A binder for this site on the chaperone TorD from Aeromonas salmonicida faces a mixed chemical surface. The target's helices present aliphatic and aromatic side chains close beside acids and arginines, and covering the nonpolar groups risks stripping water from their charged neighbours.

Target sequence: MQEFLATSERRAELYWWFATLFSAELSDKQIAEYDSYDVRSFLKSLSTLDPMRPAVTELNEAIARLLVRDERATALAADFKGLFLADTAVQPYESAHLDASSLGRMQQRLVRLAIDVSAKYPQPVDHLGVELDLMGNLIIRAAEAPSADQREQWLGEQEAVLHGHLLAWFPHFEVACRAADPFGFYGASARLLGVFLTMDANYLSLVKPASSAD

Starting minibinder, 69 residues: SSSGKPLYLMNAEEPLAEMAETKAAIAEVIANSKGPGDAEANEEARQLKIHLYRAIYNYIFADVDRKKR

Computed backbone of the complex, before any changes:
């Protein structure tokens, strides 16, 4: 197994984790998983990386409060509804933070790529969760590509989605989410996602062929 | 370098050492570079930076993967 495949699986896993966080409310069982050995070890490792440490520290503090919160699943679900489902400035859709053409551009991209997200995501296709899940899909397509030319094509699609969609609007969403989140779990999660998107953008810029801009 | 061992087989301490060694190697390539137009140094630095990010991604999950064994 090549290191590119192993790294791609880790990248996709991170995108899918964040997609899950922002796509639906967390059950009590899912909240309890933040006290599991696996999640604590993952967050501990992130906290030792200098770029990640401030965001992970904030998230760990919010998790500690969440785990002991009265009626935590009901309370966190109310946070989710107030932040993302109510009529608020913090709407987790690209078109809410950029412009009305964003939805159409994502629709056209998914049609061109022959990707159907409707079974998995009831939200419009410019939803944060959909765009994050799409990155995971494109990462795996590159890792499984049968040729270097197809791998380059899928890496190009990743850059187009990451820069042309996610990073075009996510920084504005992150600021708004952090300002609006009274409890701080989703705000801290958004902060961490922002650092991760920057890290992954740097990685993508390096794995392109050196001559691709000729 | 802990060289020879694939990153995805390292335990948590091995990727940290690999990250530190790779950062040092990047710094050396940059220090010995003829400047921004040195294509050979630029390509070597690019490959080392890719390795560093791969080590970071594997480090994040190393403890989780070890427990699954």
């Amino acid at each position: 197994m090549q290191e590119f495949l192993a790294t791609s699986e880790r990248r996709a896993e991170l995108y899918w984790w964040f997609a899950t966080l922002f796509s639906a409310e967390l059950s009590d069982k899912q909240i309890a998983e933040y006290d599991s050995y696996d999640v604590r070890s993952f967050l501990k490792s992130l906290s030792t990386l200098d770029p990640m440490r401030p965001a992970v520290t904030e998230l760990n503090e919010a998790i500690a409060r969440l785990l002991v919160r009265d009626e935590r699943a009901t309370a966190l679900a109310a946070d989710f509804k107030g932040l993302f489902l109510a009529d608020t400035a913090v709407q987790p859709y690209e078109s809410a933070h950029l412009d009305a053409s964003s939805l159409g551009r994502m629709q056209q991209r998914l049609v061109r790529l022959a990707i159907d997200v409707s079974a998995k995501y009831p939200q419009p296709v410019d939803h944060l969760g959909v765009e994050l899940d799409l990155m995971g899909n494109l990462i795996i397509r590159a890792a499984e590509a049968p040729s270097a030319d197809q791998r380059e094509q899928w890496l190009g699609e990743q850059e187009a989605v990451l820069h042309g969609h996610l990073l075009a609007w996510f920084p504005h969403f992150e600021v708004a989410c952090r300002a609006a989140d009274p409890f701080g779990f989703y705000g801290a999660s958004a902060r961490l996602l922002g650092v991760f998107l920057t890290m992954d953008a740097n990685y993508l810029s390096l794995v392109k062929p050196a001559s691709s801009a000729d | 370098s802990s060289s020879g061992k694939p990153l995805y087989l390292m335990n948590a301490e091995e990727p940290l050492a690999e990250m530190a060694e790779t950062k040092a190697a990047i710094a050396e390539v940059i220090a010995n570079s003829k400047g921004p137009g040195d294509a050979e140094a630029n390509e070597e630095a690019r490959q080392l930076k890719i390795h560093l990010y791969r080590a970071i991604y594997n480090y994040i999950f190393a403890d989780v993967d070890r427990k699954k064994r």

Every structure and every change in binding described here is a prediction, not a measurement.

The starting binder meets the target mainly through its second helix, with further contacts from loops near both ends of its chain. Each mutant is made from the parent, meaning the best design so far. Edits always refer to the binder, and target residues are identified as such.

## Mutant 1: positions 7, 58 and 65

L7->I alters a loop residue lying against target E3, N58->L a helix 2 residue that grazes target T7, and D65->R a loop acid paired with target R10. Predicted affinity is essentially unchanged, and the parent stays. L58 gains contact with target A6 and R10, R65 pairs with target D38, and position 7 loses its backbone hydrogen bond to target E3. Gains and losses may cancel.

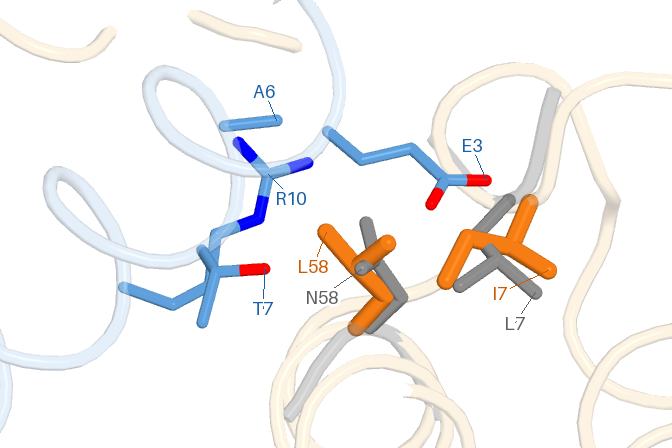
N58->L and L7->I near target E3, A6, T7 and R10, with old side chains gray, new ones orange and target residues blue. These views use one predicted model apiece and draw its polar contacts as dashes; only those that persist from model to model count as bonds in the text.

## Mutant 2: positions 6, 63 and 67

The loop edits P6->N, D63->Y and K67->Q replace residues that respectively brush target E3, skim target Y37 and S41, and rest against target Y37. Predicted affinity falls. N6 hydrogen-bonds to target E9 and R10, and Y63 meets target S41 and S45, but positions 7, 54 and 67 lose contacts. The new interactions apparently fail to repay those losses.

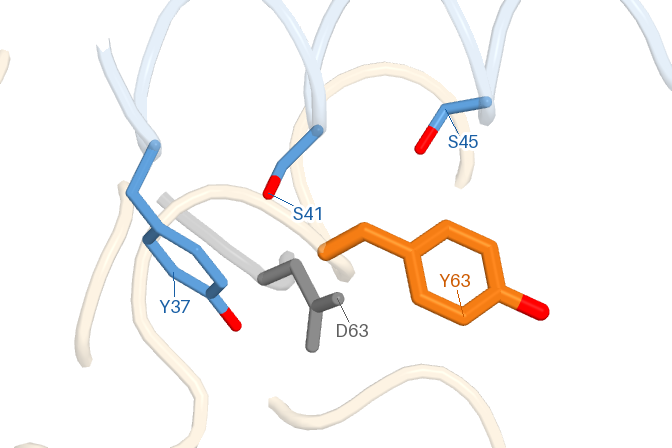
D63->Y beside target Y37, S41 and S45.

## Mutant 3: positions 43, 57 and 67

E43->W changes a residue just reaching target A210, and K67->M one touching target Y37. Y57->Q replaces a helix 2 tyrosine that sits among target T7, R11, L14, F196, M199 and Y203 and hydrogen-bonds to target D200. The calculation strongly disfavors this mutant and finds no reliable placement for it. Loss of the enclosed ring is the likeliest cause, although that edit is not tested alone.

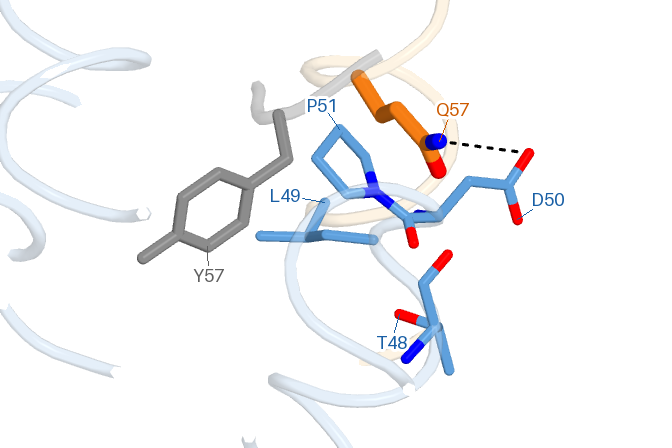
Y57->Q, with the old binder laid onto the new pose, near target T48, L49, D50 and P51.

## Mutant 4: positions 54, 63 and 68

R54->Q shortens a helix 2 side chain lying on target F4 and T7. D63->N neutralizes a residue at the fringe of target Y37 and S41, and K68->R changes one with no lasting contact. Predicted affinity rises slightly, and this mutant becomes the parent. Q54 touches target E3 and T7, while the loop positions gain nothing. These contacts do not clearly explain the small advantage.

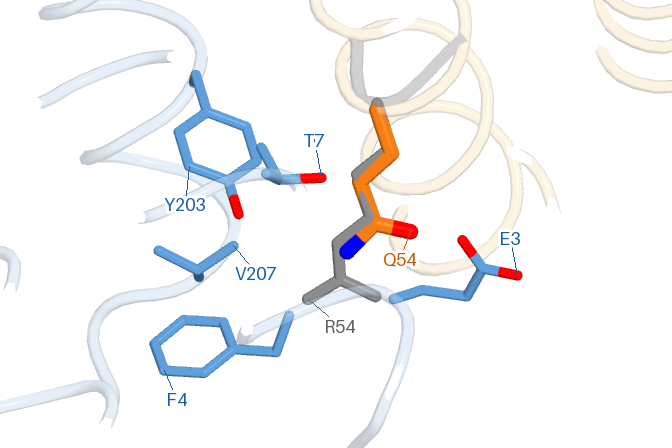
R54->Q among target E3, F4, T7, Y203 and V207.

## Mutant 5: positions 53, 64 and 69

Y53->Q removes a helix 2 ring spanning target M199, N202, Y203 and L206. V64->N alters a loop contact with target D38 and F42, and R69->H changes the free terminal residue. The mutant scores level with the parent and is not kept. Q53 retains only target Y203, while N64 adds hydrogen bonds to the backbone of target D38 and F42. Either the ring is dispensable or the loop compensates.

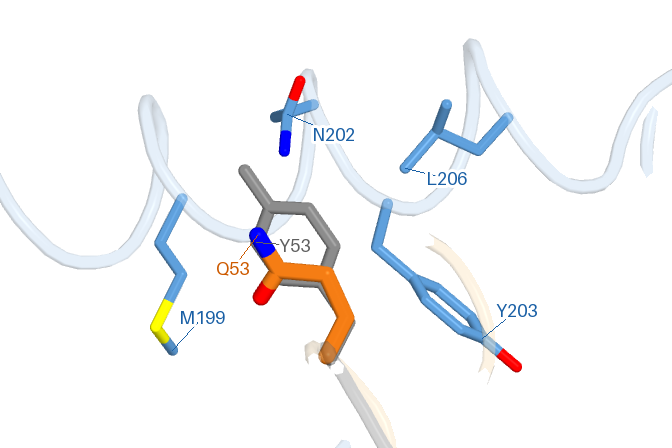
Y53->Q beside target M199, N202, Y203 and L206.

## Mutant 6: positions 54, 65 and 68

Q54->R restores arginine where glutamine touches target E3 and T7, R68->K restores an unengaged lysine, and D65->R removes the partner of target R10. Predicted affinity holds steady, so the parent remains. R54 returns to target F4 and T7, and R65 forms a salt bridge with target D38. Position 65 seems to accept either charge because partners of both signs lie within reach.

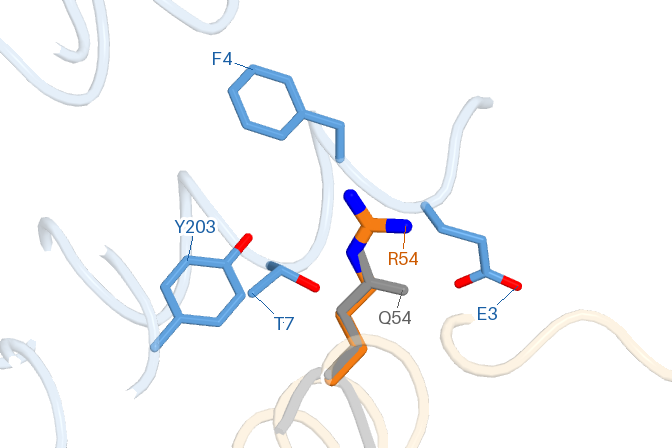
Q54->R near target E3, F4, T7 and Y203.

## Mutant 7: positions 57, 60 and 65

Y57->T shrinks the tyrosine bonded to target D200, I60->D replaces a helix 2 isoleucine nestled against target F42, L46 and L49, and D65->W removes the salt bridge to target R10. This is a far poorer predicted binder, with no trustworthy bound arrangement. Threonine probably cannot fill the ring's space, and a carboxylate is costly to bury among nonpolar groups, but the effects cannot be separated.

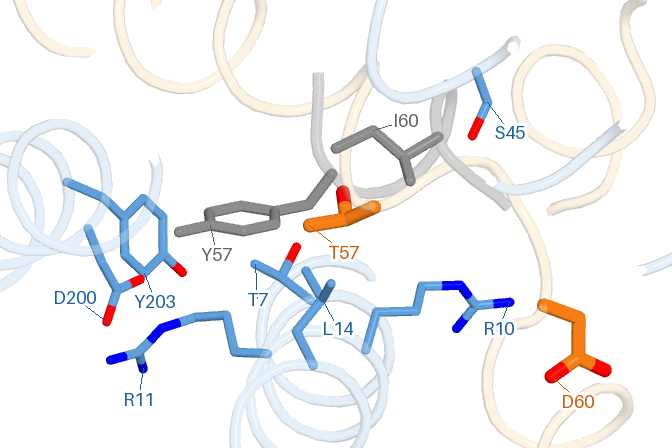
Y57->T and I60->D with target T7, R10, R11, L14, S45, D200 and Y203.

## Mutant 8: positions 50, 57 and 65

I50->D puts an acid where helix 2 meets target L206 and V207. Y57->H changes the ring beside target F196 and Y203, and D65->E lengthens the acid facing target R10. Predicted affinity decreases sharply. The binder's placement becomes too uncertain to assign contacts. A charge facing aliphatic side chains and a smaller, more polar ring are both plausible causes.

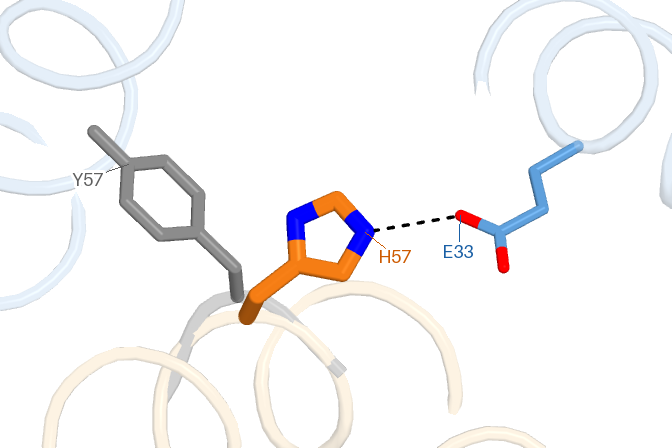
Y57->H, with the old binder laid onto the new pose, near target E33.

## Mutant 9: positions 49, 53 and 54

K49->W, Y53->L and Q54->H all lie in helix 2. The lysine touches target L206, the tyrosine covers target M199, N202, Y203 and L206, and the glutamine meets target E3 and T7. The mutant scores far below the parent. W49 stays on target L206, L53 keeps only target Y203, and H54 gains a hydrogen bond to target T7. Since Q53 loses the same contacts in mutant 5 without a net penalty, the contacts alone do not explain this drop.

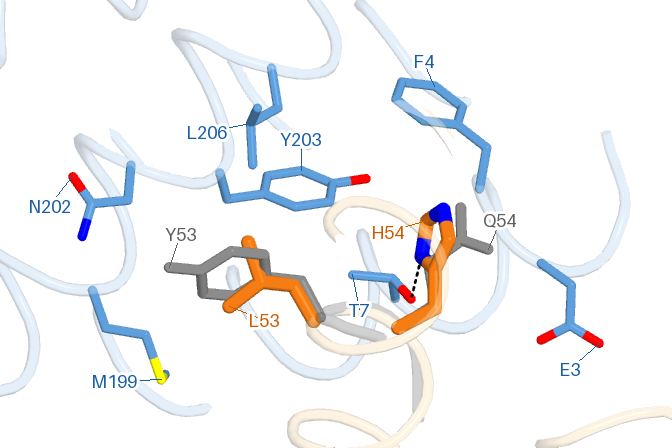
Q54->H and Y53->L with target E3, F4, T7, M199, N202, Y203 and L206.

## Mutant 10: positions 7, 58 and 65

L7->I, N58->L and D65->R recur on the current parent, where L7 touches target E3, N58 has no stable partner and D65 pairs with target R10. The calculation slightly favors the mutant, making it the new parent. I7 stays against target E3, R65 makes a backbone hydrogen bond to target D38, and L58 covers target A6 and R10. Leucine may suit the alanine methyl and the arginine's hydrocarbon stem, though the same edits bring no net gain in mutant 1.

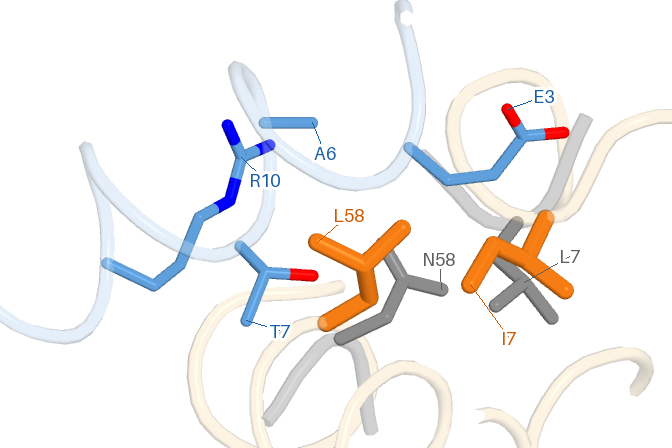
N58->L and L7->I beside target E3, A6, T7 and R10.

## Mutant 11: positions 20, 33 and 39

A20->E in helix 1, S33->A in the connecting loop and A39->E in helix 2 all change residues outside the interface. Predicted affinity scarcely moves, and the edits are dropped. None of the new side chains engages the target, and added loop contacts elsewhere appear to count for little.

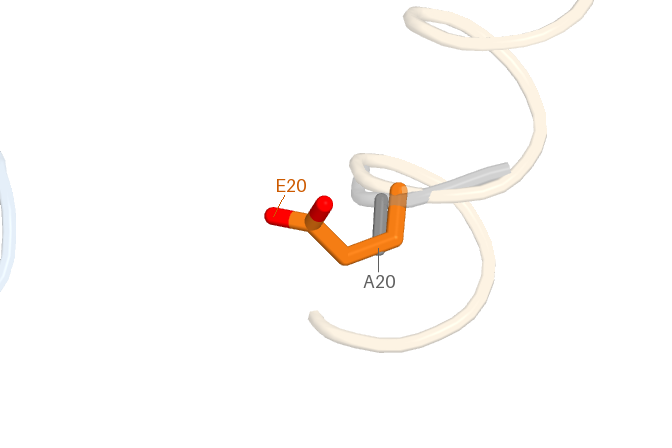
A20->E, with no target residue close enough to draw.

## Mutant 12: positions 20, 25 and 39

A20->E, A25->E and A39->E turn three helical alanines, none in regular contact with the target, into acids. The calculation shows no real preference, and the parent stands. The glutamates also stay clear of the target and are presumably accommodated by water. The binder's N-terminal loop trades target Q2 and E3 for Y37 and D38, which suggests that it is loosely held.

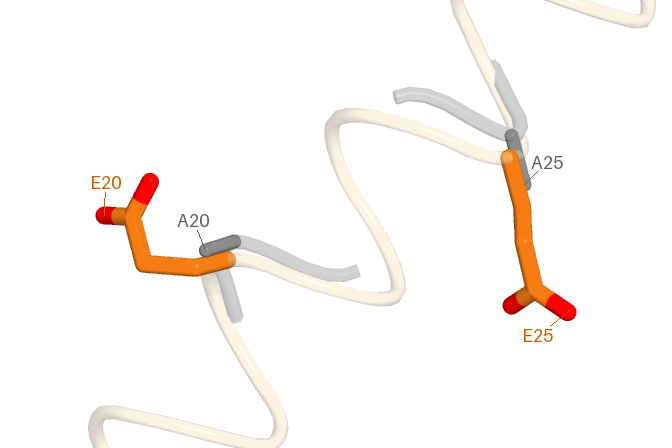
A20->E and A25->E, with no target residue in drawing range.

## Mutant 13: positions 15, 25 and 39

P15->L in helix 1 accompanies A25->E and A39->E, again at positions without a persistent target contact. Predicted affinity increases, and all three edits pass into the new parent. The new residues do not engage the target either, so direct contacts offer no explanation. Both glutamates occur in the neutral mutant 12, which points tentatively to P15->L. Replacing proline restores a backbone NH and may steady the helix.

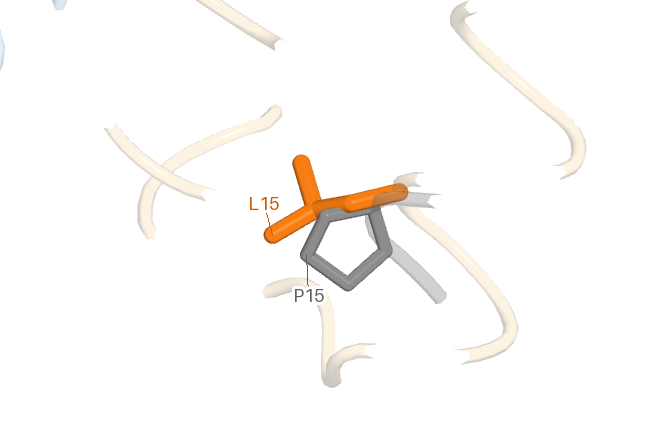
P15->L, with no target residue near enough to show.

## Mutant 14: positions 7, 49 and 57

I7->Y and K49->V change the residues on target E3 and L206, respectively, while Y57->W enlarges the ring bonded to target D200. The mutant scores slightly below the parent. Y7 and V49 keep those partners, and W57 occupies the tyrosine's pocket without the hydrogen bond. A large aromatic seems to preserve most of what this pocket needs. The missing hydroxyl could explain the deficit, as could the companion edits.

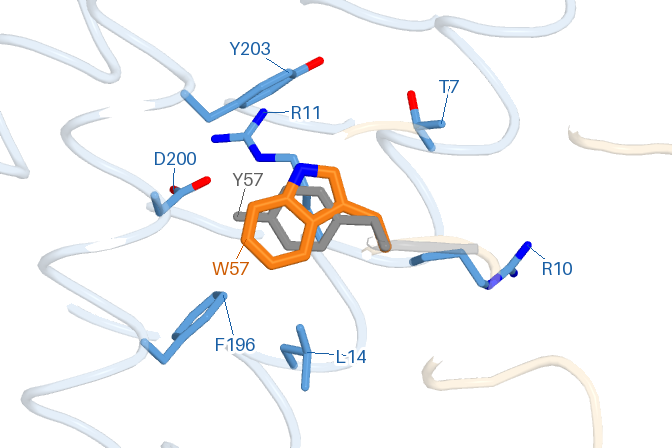
Y57->W among target T7, R10, R11, L14, F196, D200 and Y203.

## Mutant 15: positions 58, 59 and 61

In helix 2, L58->Y alters the contact with target A6 and R10. Y59->T removes a ring that lies on target S45 and L49 and hydrogen-bonds to target T48, and F61->Q removes one set among target R10, E13, L14 and F42. Predicted affinity falls steeply. Y58 adds a hydrogen bond to target R10, but T59 hardly reaches its neighbours and Q61 shifts to target S41 and S45. The lost aromatic packing probably outweighs the polar gains.

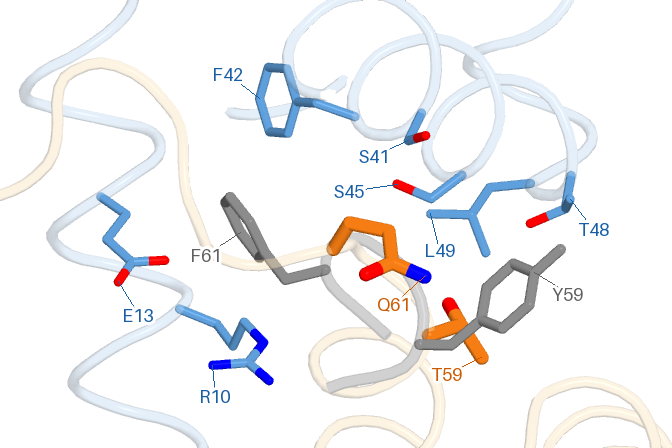
F61->Q and Y59->T with target R10, E13, S41, F42, S45, T48 and L49.

## Mutant 16: positions 36, 45 and 65

P36->D and A45->L change residues off the interface, and R65->S trims one that leans on target Y37 and makes a backbone hydrogen bond to target D38. The result is a comparable predicted binder, and the parent is retained. S65 gives up target Y37 but keeps the backbone bond, suggesting that a long side chain is unnecessary here.

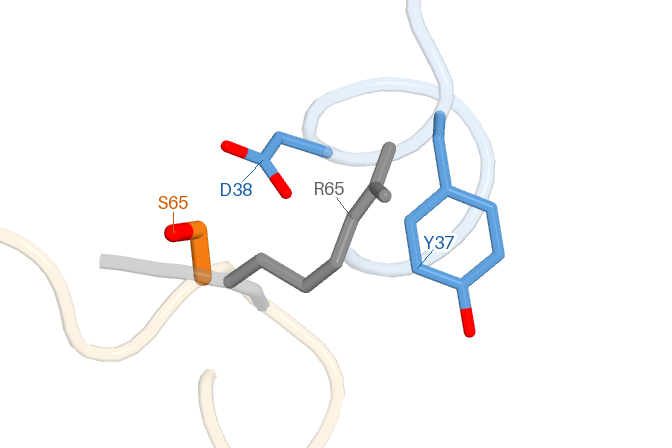
R65->S beside target Y37 and D38.

## Mutant 17: positions 7, 49 and 58

I7->R, K49->L and L58->D replace the residues touching, in turn, target E3, target L206, and target A6 and R10. The mutant is disfavored by the calculation. R7 forms a salt bridge with target E3, and the new leucine stays on target L206. D58 pairs with target R10 but leaves target A6. Exposed ion pairs may repay too little of their desolvation cost to replace nonpolar contact, though no edit is isolated.

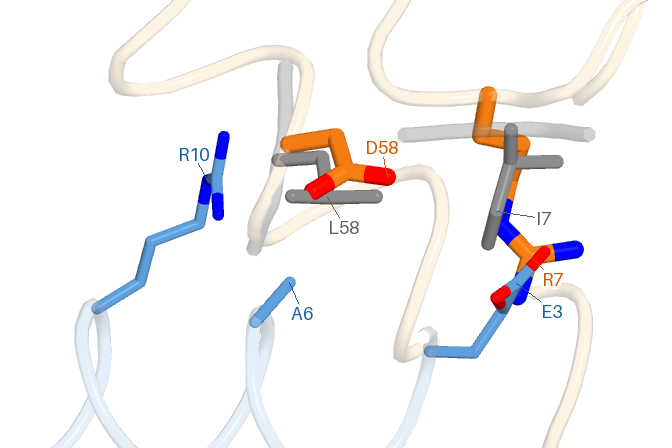
L58->D and I7->R near target E3, A6 and R10.

## Mutant 18: positions 8, 51 and 65

Y8->E replaces a loop ring lying against target Q2 and E3, H51->Q changes an unengaged helix 2 residue, and R65->S shortens the neighbour of target Y37 and D38. Predicted affinity stays about the same, and the edits are not adopted. E8 touches target Q2 and sits near the like charge of target E3, while S65 keeps its backbone bond. Water and loop mobility may soften the repulsion.

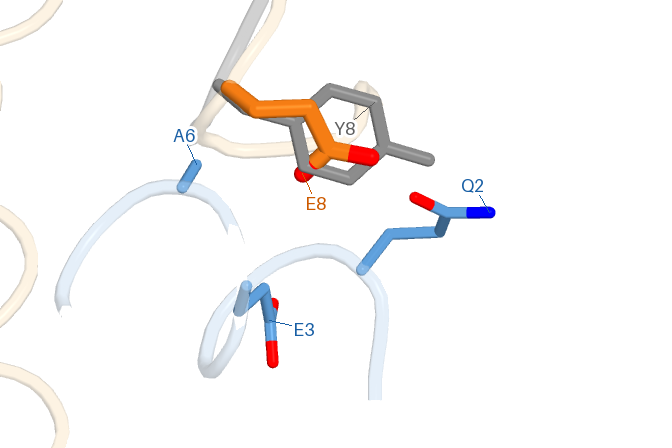
Y8->E near target Q2, E3 and A6.

## The resulting design

The best design overall is mutant 13, which also carries the edits of mutants 4 and 10. It is a far better predicted binder than the starting design, and its interface is modelled with confidence.

Final sequence: SSSGKPIYLMNAEELLAEMAETKAEIAEVIANSKGPGDEEANEEARQLKIHLYQAIYLYIFANVRRKRR

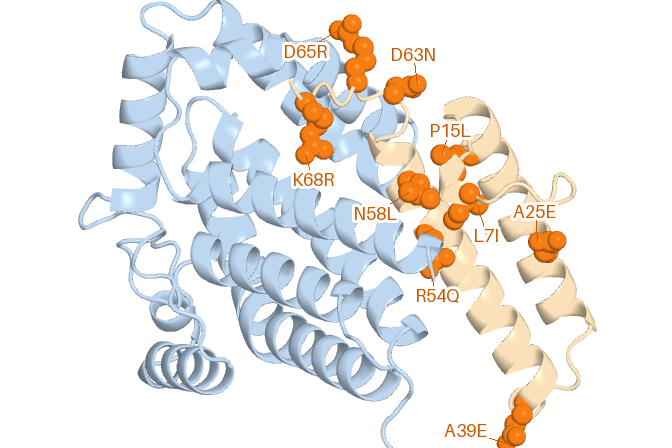
The final complex, with the target pale blue, the binder pale orange and side chains that differ from the start as orange spheres.

## What the target asks of a binder

The predictions favor a helix bearing large aromatic and aliphatic side chains. The evidence is strongest at binder position 57, where tyrosine fills a largely nonpolar pocket and hydrogen-bonds to target D200. A mutant with tryptophan comes close, whereas every mutant with glutamine, threonine or histidine there is strongly disfavored.

Around it, the favored binders keep I50 against target L206 and V207, I60 against target F42, L46 and L49, Y59 beside target T48 and L49, and F61 against target L14 and F42. Leucine at 58 and glutamine at 54 accompany small predicted gains, while the ring at 53 is replaceable in at least one setting. All these preferences are inferred from combined edits.

Binder loop positions 8 and 65 tolerate varied chemistry, and removing the proline from helix 1 may help indirectly. The predictions argue against shrinking the rings at 57, 59 and 61, placing acids at 50 or 60, and giving up nonpolar contact merely to add a hydrogen bond or salt bridge.